The target was carbon monoxide dehydrogenase subunit G.

Target sequence: MEHTTTLTQHVNASPEKVWAVISDIPGSAGTLSGIESIQMLSEGPYGEGTRWKETRTMMGKQETVEMWVSQTDPPRSTTVKALQGGADYTTRFTLNDRDGGTDLTLTFGAEMINPSLISKVGMALFGKIGMSMTRKALSKDLAEIAAKAESL

Starting minibinder sequence: SEEKIKRLFELIDRLNKLAEKLEKADPKKDEKILKEMKKVFDEVEELKKSFGPGWDPFFEAFEITARMPLAR

Structure prediction before any mutation:
Amino acid sequence: MEHTTTLTQHVNASPEKVWAVISDIPGSAGTLSGIESIQMLSEGPYGEGTRWKETRTMMGKQETVEMWVSQTDPPRSTTVKALQGGADYTTRFTLNDRDGGTDLTLTFGAEMINPSLISKVGMALFGKIGMSMTRKALSKDLAEIAAKAESL
Amino acid sequence: SEEKIKRLFELIDRLNKLAEKLEKADPKKDEKILKEMKKVFDEVEELKKSFGPGWDPFFEAFEITARMPLAR
């Protein structure tokens, strides 16, 4: 069973400025209020294979998730993957020029890998709870990315 | 017992109703709704302590799907 959501945020800044914000993984702890900490696991500039651990608090519980860049096409698109608790998570950013600024689109998806019967029942019972909270957290992230890019 | 199972599913139902409100509500109400959801999550966590390890797969599924981690 798969859950997906798509959000678009208009940013009054060029795609290059927006890209600078989203690709600055170490700086994201200061940009995104939902992130408690970032631990880089790779060296070098942002690119395919860039890998980090990201810590957030979700409904009173702290979670640390390992993430990596699986595909990237600066400054137009990038895909981040994570594997946590038997589920694949994929986030794709797409940056499109609009009126001298950028339409920043985020697509987030979660898919269970070889789920047990209990896990399938869990997704059926709880999946909307998680997705609705995640959608709000991601919307807040997009607004903060926009604000940062516009300040550059 | 049957009482704790009934309570667990009442809490899950409450969370689903709050999630629906979150999707439909004015964004200005998001903080209030999320606070209510947190209270219910806290209650589920406390109730979980009364369940034996045979329920661990159920509660793990709850953690993965209801607290869905962010990736970006």

All structures and outcomes described here were predicted by computation, and none was measured in an experiment.

The first step made the substitutions N16->F and L22->A in the binder's first helix. N16 had hydrogen-bonded to the backbone of target L125 and touched I129, while L22 had rested against target S132, M133 and K136. Predicted affinity fell sharply. No reliable binding pose emerged, so any explanation is tentative, but alanine may have been too short to replace leucine's packing.

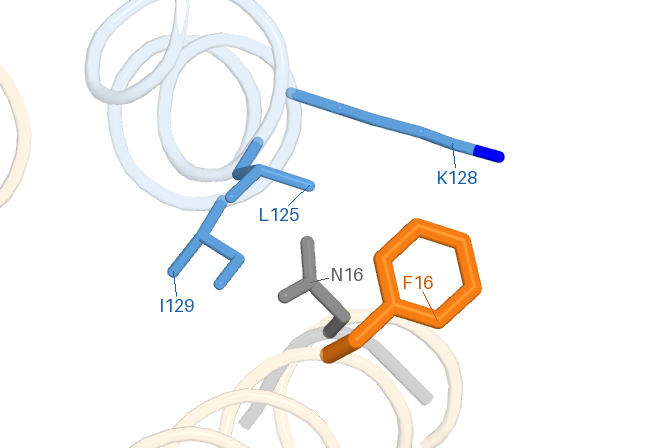
N16->F beside target L125, K128 and I129, with the old side chain in gray, the new one in orange and target residues in blue. Each close-up shows one of several predicted models, with close polar atoms joined by dashes; a bond that most other predictions lack is treated as absent in the text.

The second step returned to the starting design with L22->I and D30->E; D30, in the second helix, had formed a salt bridge with target K136. This pair was predicted to weaken binding greatly, and again the binder could not be placed with confidence. Both substitutions preserved chemical character, suggesting that shape or reach mattered near target K136.

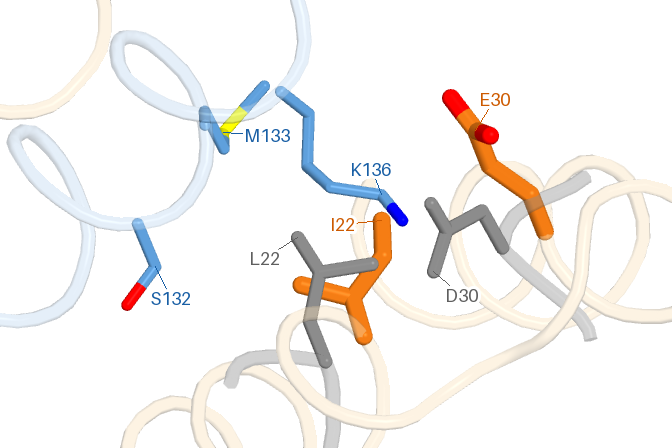
L22->I and D30->E with target S132, M133 and K136.

The third step combined E23->D with I64->Y in the third helix. E23 had lain against target S132, and I64 against target G85. The pair was expected to help, and this design became the template for further substitutions. D23 hydrogen-bonded to target S132, while Y64 extended its contact to target Q84. Either the shorter acid's bond or the ring's broader surface could have been responsible.

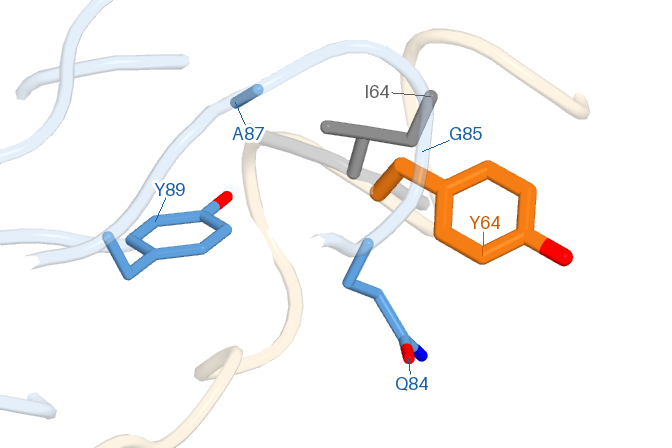
I64->Y with target Q84, G85, A87 and Y89.

The fourth step introduced N16->L, A25->S, T65->A and R67->M. N16 had bonded to the target backbone, A25 had no lasting contact, and T65 had touched target M123 and F126. R67 had bonded to the backbone of target M58 but lay near the positively charged target K61. Predicted affinity rose, and all four entered the template. In a shifted pose, L16 met target I129, the backbone of S25 bonded to target K136, and A65 retained target F126. Binder M67 lay against target E63 and Q84. Relief of charge repulsion plausibly contributed, although no substitution was tested alone.

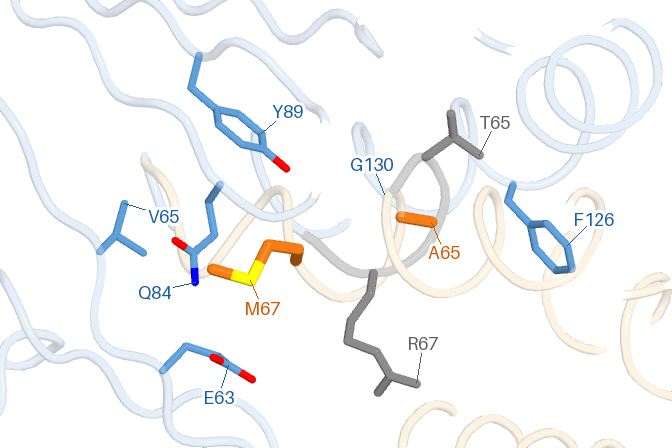
R67->M and T65->A, with the old binder overlaid on the new pose, near target E63, V65, Q84, Y89, F126 and G130.

In the fifth step, L22->I accompanied A65->M. L22 now bonded through its backbone to target K136 besides its earlier packing, and A65 touched target F126. The variant was expected to be a weaker binder. M65 reached target I129 and G130, but both I22 and binder L34 lost target M133. Isoleucine branches closer to the backbone than leucine and may have fitted this surface less well.

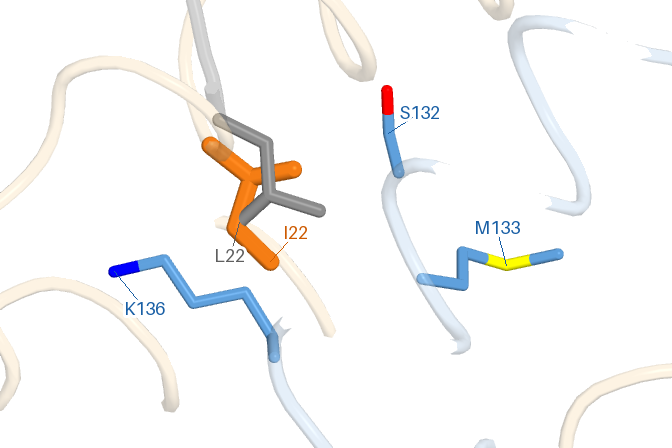
L22->I with target S132, M133 and K136.

The sixth step tried A61->L and A71->N, where A61 had touched target G122 and M123, and A71 target Y89. Predicted affinity was essentially unchanged, and the template stood. L61 added target S119 and F126, and N71 added target V65 and Q84. These gains were perhaps offset as binder F41 and F58 lost hydrophobic contacts.

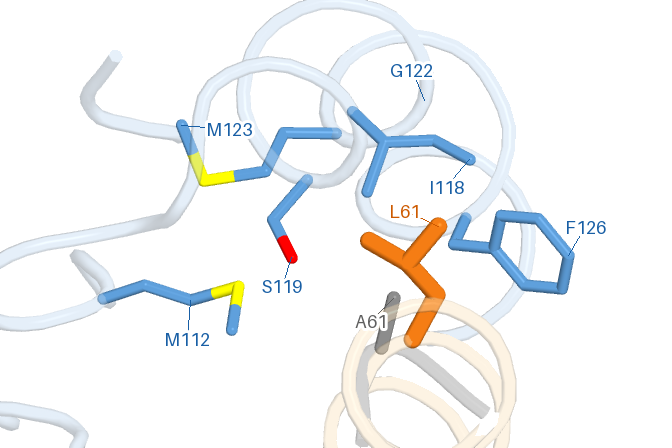
A61->L with target M112, I118, S119, G122, M123 and F126.

The seventh step exchanged two leucines, L15->I and L70->I. L15 had contacted target I129, and L70 had lain across target strand residues R56, T57, M58, K61 and E63. The exchange was expected to hurt. I15 kept its partner, but the pose moved and I70 left part of the strand surface for target A137 and L138. Leucine's shape may have helped to seat the binder's C-terminal end.

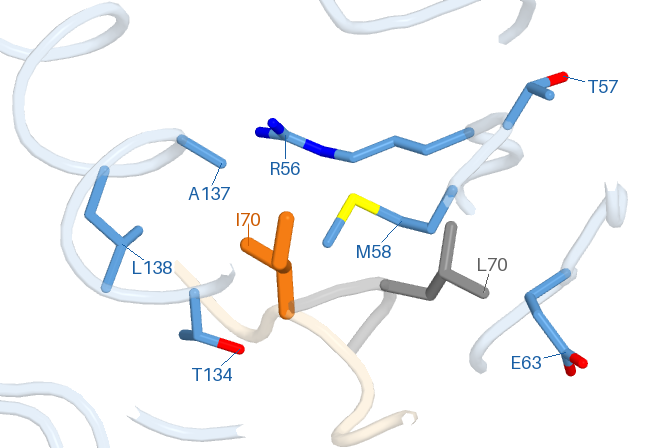
L70->I with target R56, T57, M58, E63, T134, A137 and L138.

The eighth step brought together D30->S, A61->E, E63->Q and A66->P. D30 had paired with target K136, A61 had touched target G122 and M123, binder E63 had grazed target K61, and A66 had no steady partner. Predicted affinity was much lower. The pose changed, with the backbone of Q63 bonding to target K61 and P66 touching target M59. Likely costs included the salt bridge that S30 could not form, the charge of E61 against target M123 and F126, and proline's strain on the helix.

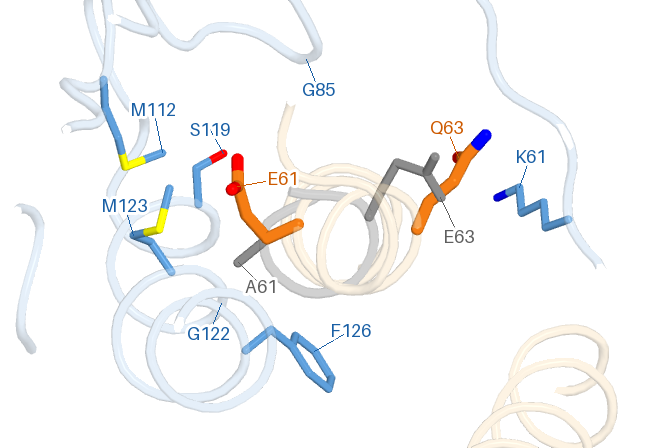
A61->E and E63->Q with target K61, G85, M112, S119, G122, M123 and F126.

The ninth step paired E63->V with P69->V. Binder E63 had only brushed the target, whereas P69 had nestled against target M58, M133 and T134. The result was expected to be a far weaker binder. V63 made no stable contact, and V69 kept proline's partners while adding a backbone bond to target T134. However, binder M68 lost target T134, and L34 lost target M58 and M59. Proline's rigid ring may have held the neighbouring residues in place.

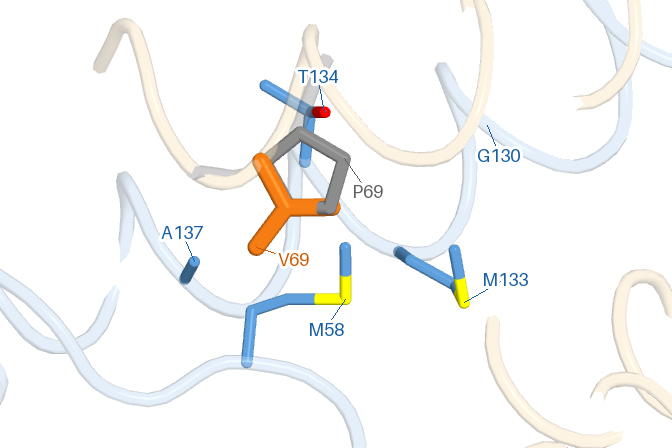
P69->V with target M58, G130, M133, T134 and A137.

The tenth step comprised L22->Q, D23->R, K38->W and M67->N. L22 and D23 had engaged the target helix around S132, K38 had touched target M59, and binder M67 had met target E63 and Q84. Together they were predicted to weaken binding substantially. W38 spread over target M58, M59, K61 and M133, and Q22 bonded to target S132, but R23 lost contact and N67 only skimmed target Y89. The polar replacements at 22 and 67 probably gave up useful packing.

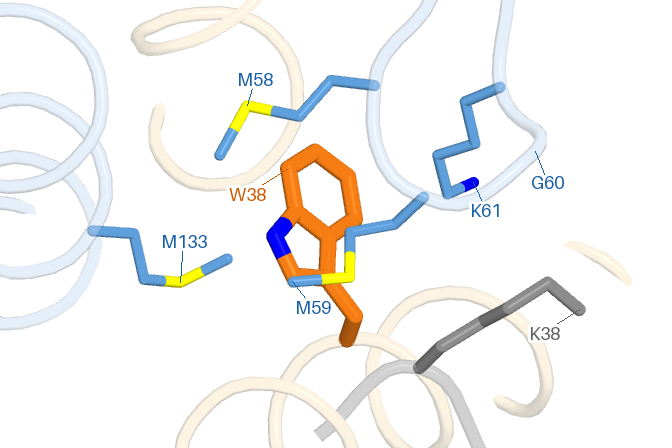
K38->W with target M58, M59, G60, K61 and M133.

The eleventh step shortened two side chains through L22->V and E63->D. L22 had spanned target S132, M133 and K136, and binder E63 had been just within reach of target K61. Predicted affinity fell. D63 touched nothing consistently, and V22 retained only target K136, again suggesting that leucine's reach was useful.

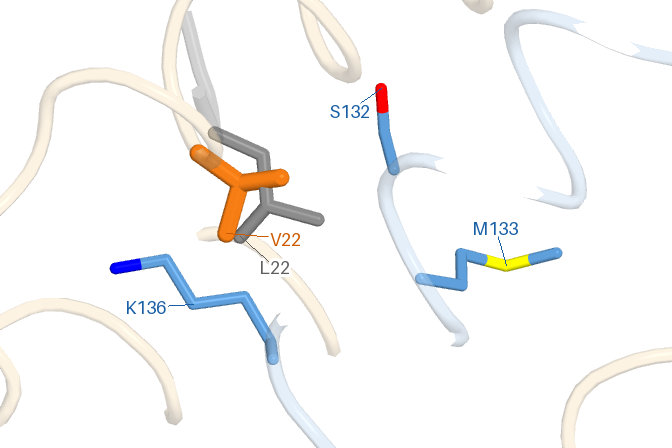
L22->V with target S132, M133 and K136.

In the twelfth step, P69->H and A71->L altered residues that had touched target M58, M133 and T134, and target Y89, respectively. This was expected to hurt considerably. H69 traded target M133 for A137, and L71 reached target V65, M67, A82 and F108. Meanwhile binder L34 lost target M58 and M59, as it had alongside V69. The recurrence pointed toward a structural role for proline, although it was never replaced alone.

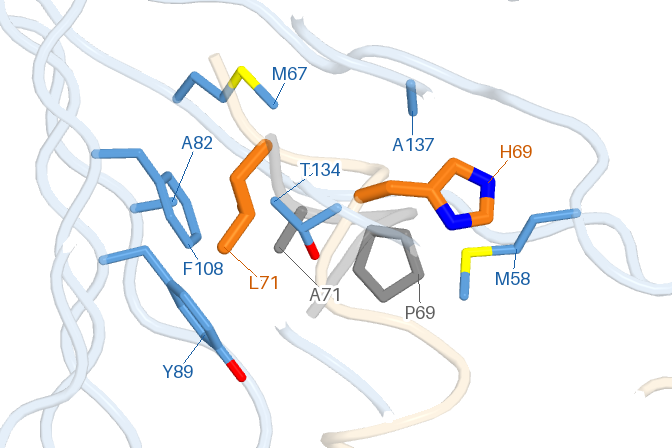
P69->H and A71->L with target M58, M67, A82, Y89, F108, T134 and A137.

The thirteenth step made P57->E and E60->D early in the third helix. Both old residues had hydrogen-bonded to target S119, with P57 also touching target I118 and E60 target M112. Predicted affinity hardly moved, so the template was retained. E57 kept only target I118, and D60 disengaged. In the altered pose, salt bridges from binder D23 to target K128 and binder E45 to target K61 may have compensated.

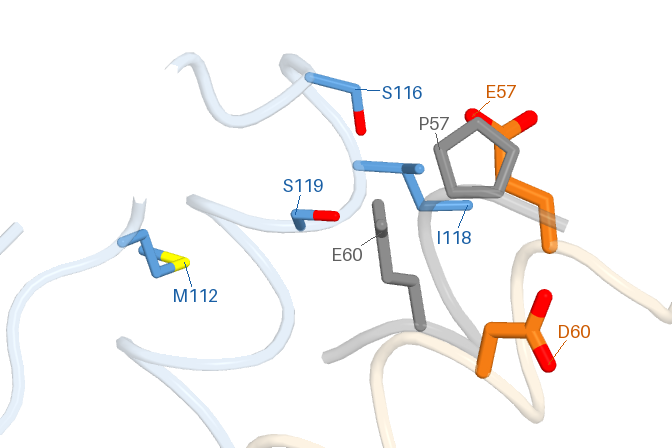
P57->E and E60->D with target M112, S116, I118 and S119.

The fourteenth step joined L22->I, E60->T, E63->D and R72->M. L22, E60 and binder E63 had the contacts described above. The terminal R72 had lain against target R56, F108, A137 and L138 and formed a salt bridge with target D141. Predicted affinity dropped steeply. I22 held only target K136, T60 and D63 had no steady partners, and M72 touched only target L32. Losing the salt bridge probably outweighed removing a positive charge near target R56, though the other substitutions clouded the comparison.

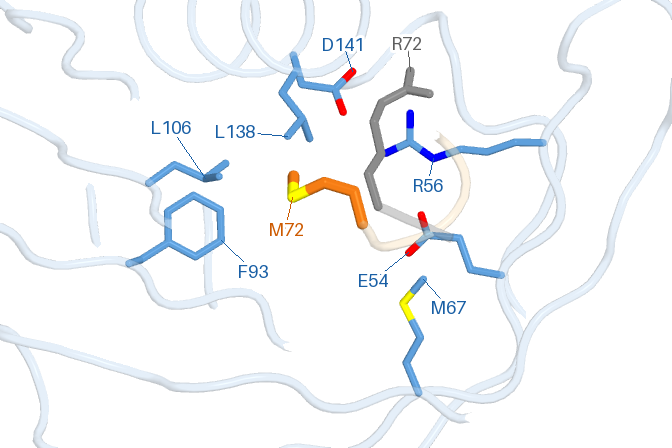
R72->M with target E54, R56, M67, F93, L106, L138 and D141.

The fifteenth step introduced glycines through P27->G and A61->G. P27 had sat in a binder loop without lasting target contact, and A61 had faced target G122 and M123. The pair was predicted to strengthen binding and was carried into the template. Both glycines made only faint contacts, but binder F58 gained target V121 and Y64 gained target G127. Removing side chains may have let these aromatic rings settle better, although the similar outcome with leucine and alanine at 61 argued against simple crowding.

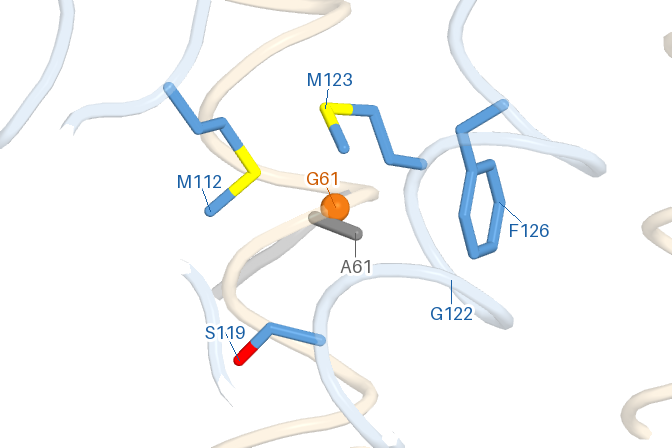
A61->G with target M112, S119, G122, M123 and F126.

The sixteenth step tested M37->L, which replaced a contact with target M133, and L70->W, on the target strands around R56. Predicted affinity was lower than the template's. L37 kept target M133, and W70 hydrogen-bonded to the backbone of target R56 and K61. However, binder M68 lost target F108 and T134, so the bulky ring may have unseated its neighbour.

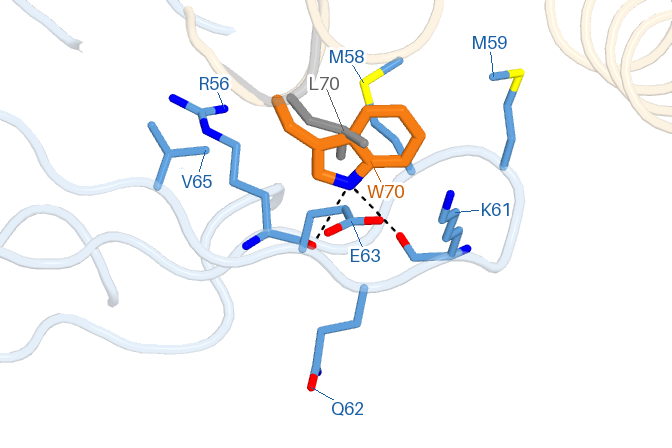
L70->W with target R56, M58, M59, K61, Q62, E63 and V65.

The seventeenth step made D13->A and A66->L, at positions with no persistent target contact. The variant was expected to bind about as well as the template and was not adopted. A13 stayed clear of the target, and L66 touched target K61, apparently too peripheral a contact to matter.

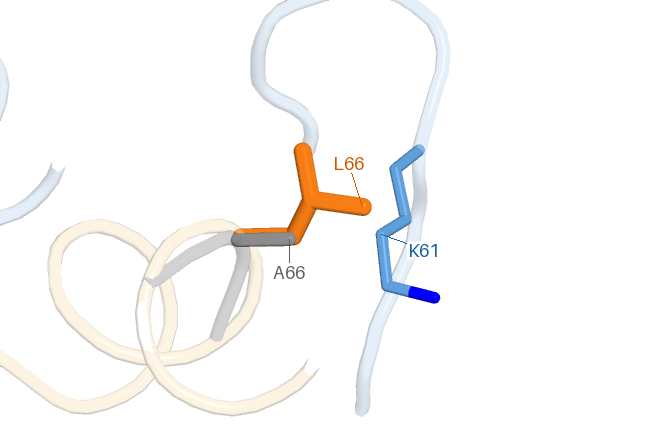
A66->L with target K61.

The best design was therefore that of the fifteenth step, carrying N16->L, E23->D, A25->S, P27->G, A61->G, I64->Y, T65->A and R67->M. Its interface was modelled with confidence, and its predicted affinity was far higher than that of the starting design.

Final sequence: SEEKIKRLFELIDRLLKLAEKLDKSDGKKDEKILKEMKKVFDEVEELKKSFGPGWDPFFEGFEYAAMMPLAR

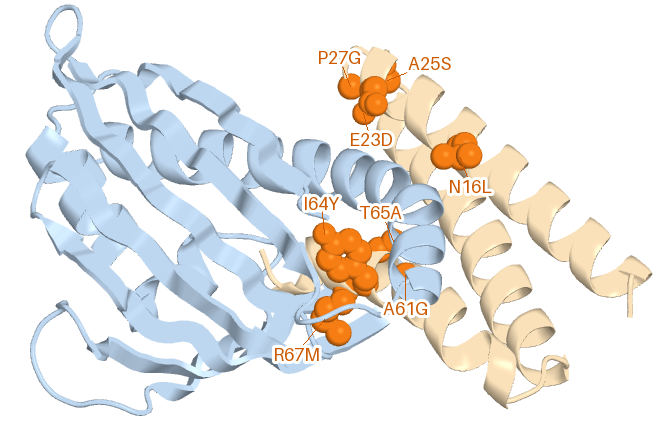
The whole final complex, with the target in pale blue, the binder in pale orange and side chains that differ from the start as orange spheres.

The predictions favored hydrophobic cover for target L125, F126, I129 and M133, supplied by binder F9, I12, L15, L16, L22, L34, M37, F41, F58 and F62. They also favored tyrosine at 64, reaching target H3, A110 and M112, followed by small A65 and uncharged M67. Binder M68 lay against target Y89, F108 and M131, while P69 and L70 covered the region around target M58. Polar anchors completed the interface, with binder D23 meeting target S132 and R135, binder D30 meeting target K136, and binder R72 meeting target D141.

Designs were predicted to fare worse whenever L22, D30, binder E63, P69, L70 or R72 was replaced, although the contacts did little to explain the pattern at 63. The predictions also disfavored designs with an acid at 61 and proline at 66. Because substitutions always came in groups, these preferences remained inferences, but preserving the fit of existing side chains was generally favored over adding bulk for extra contacts.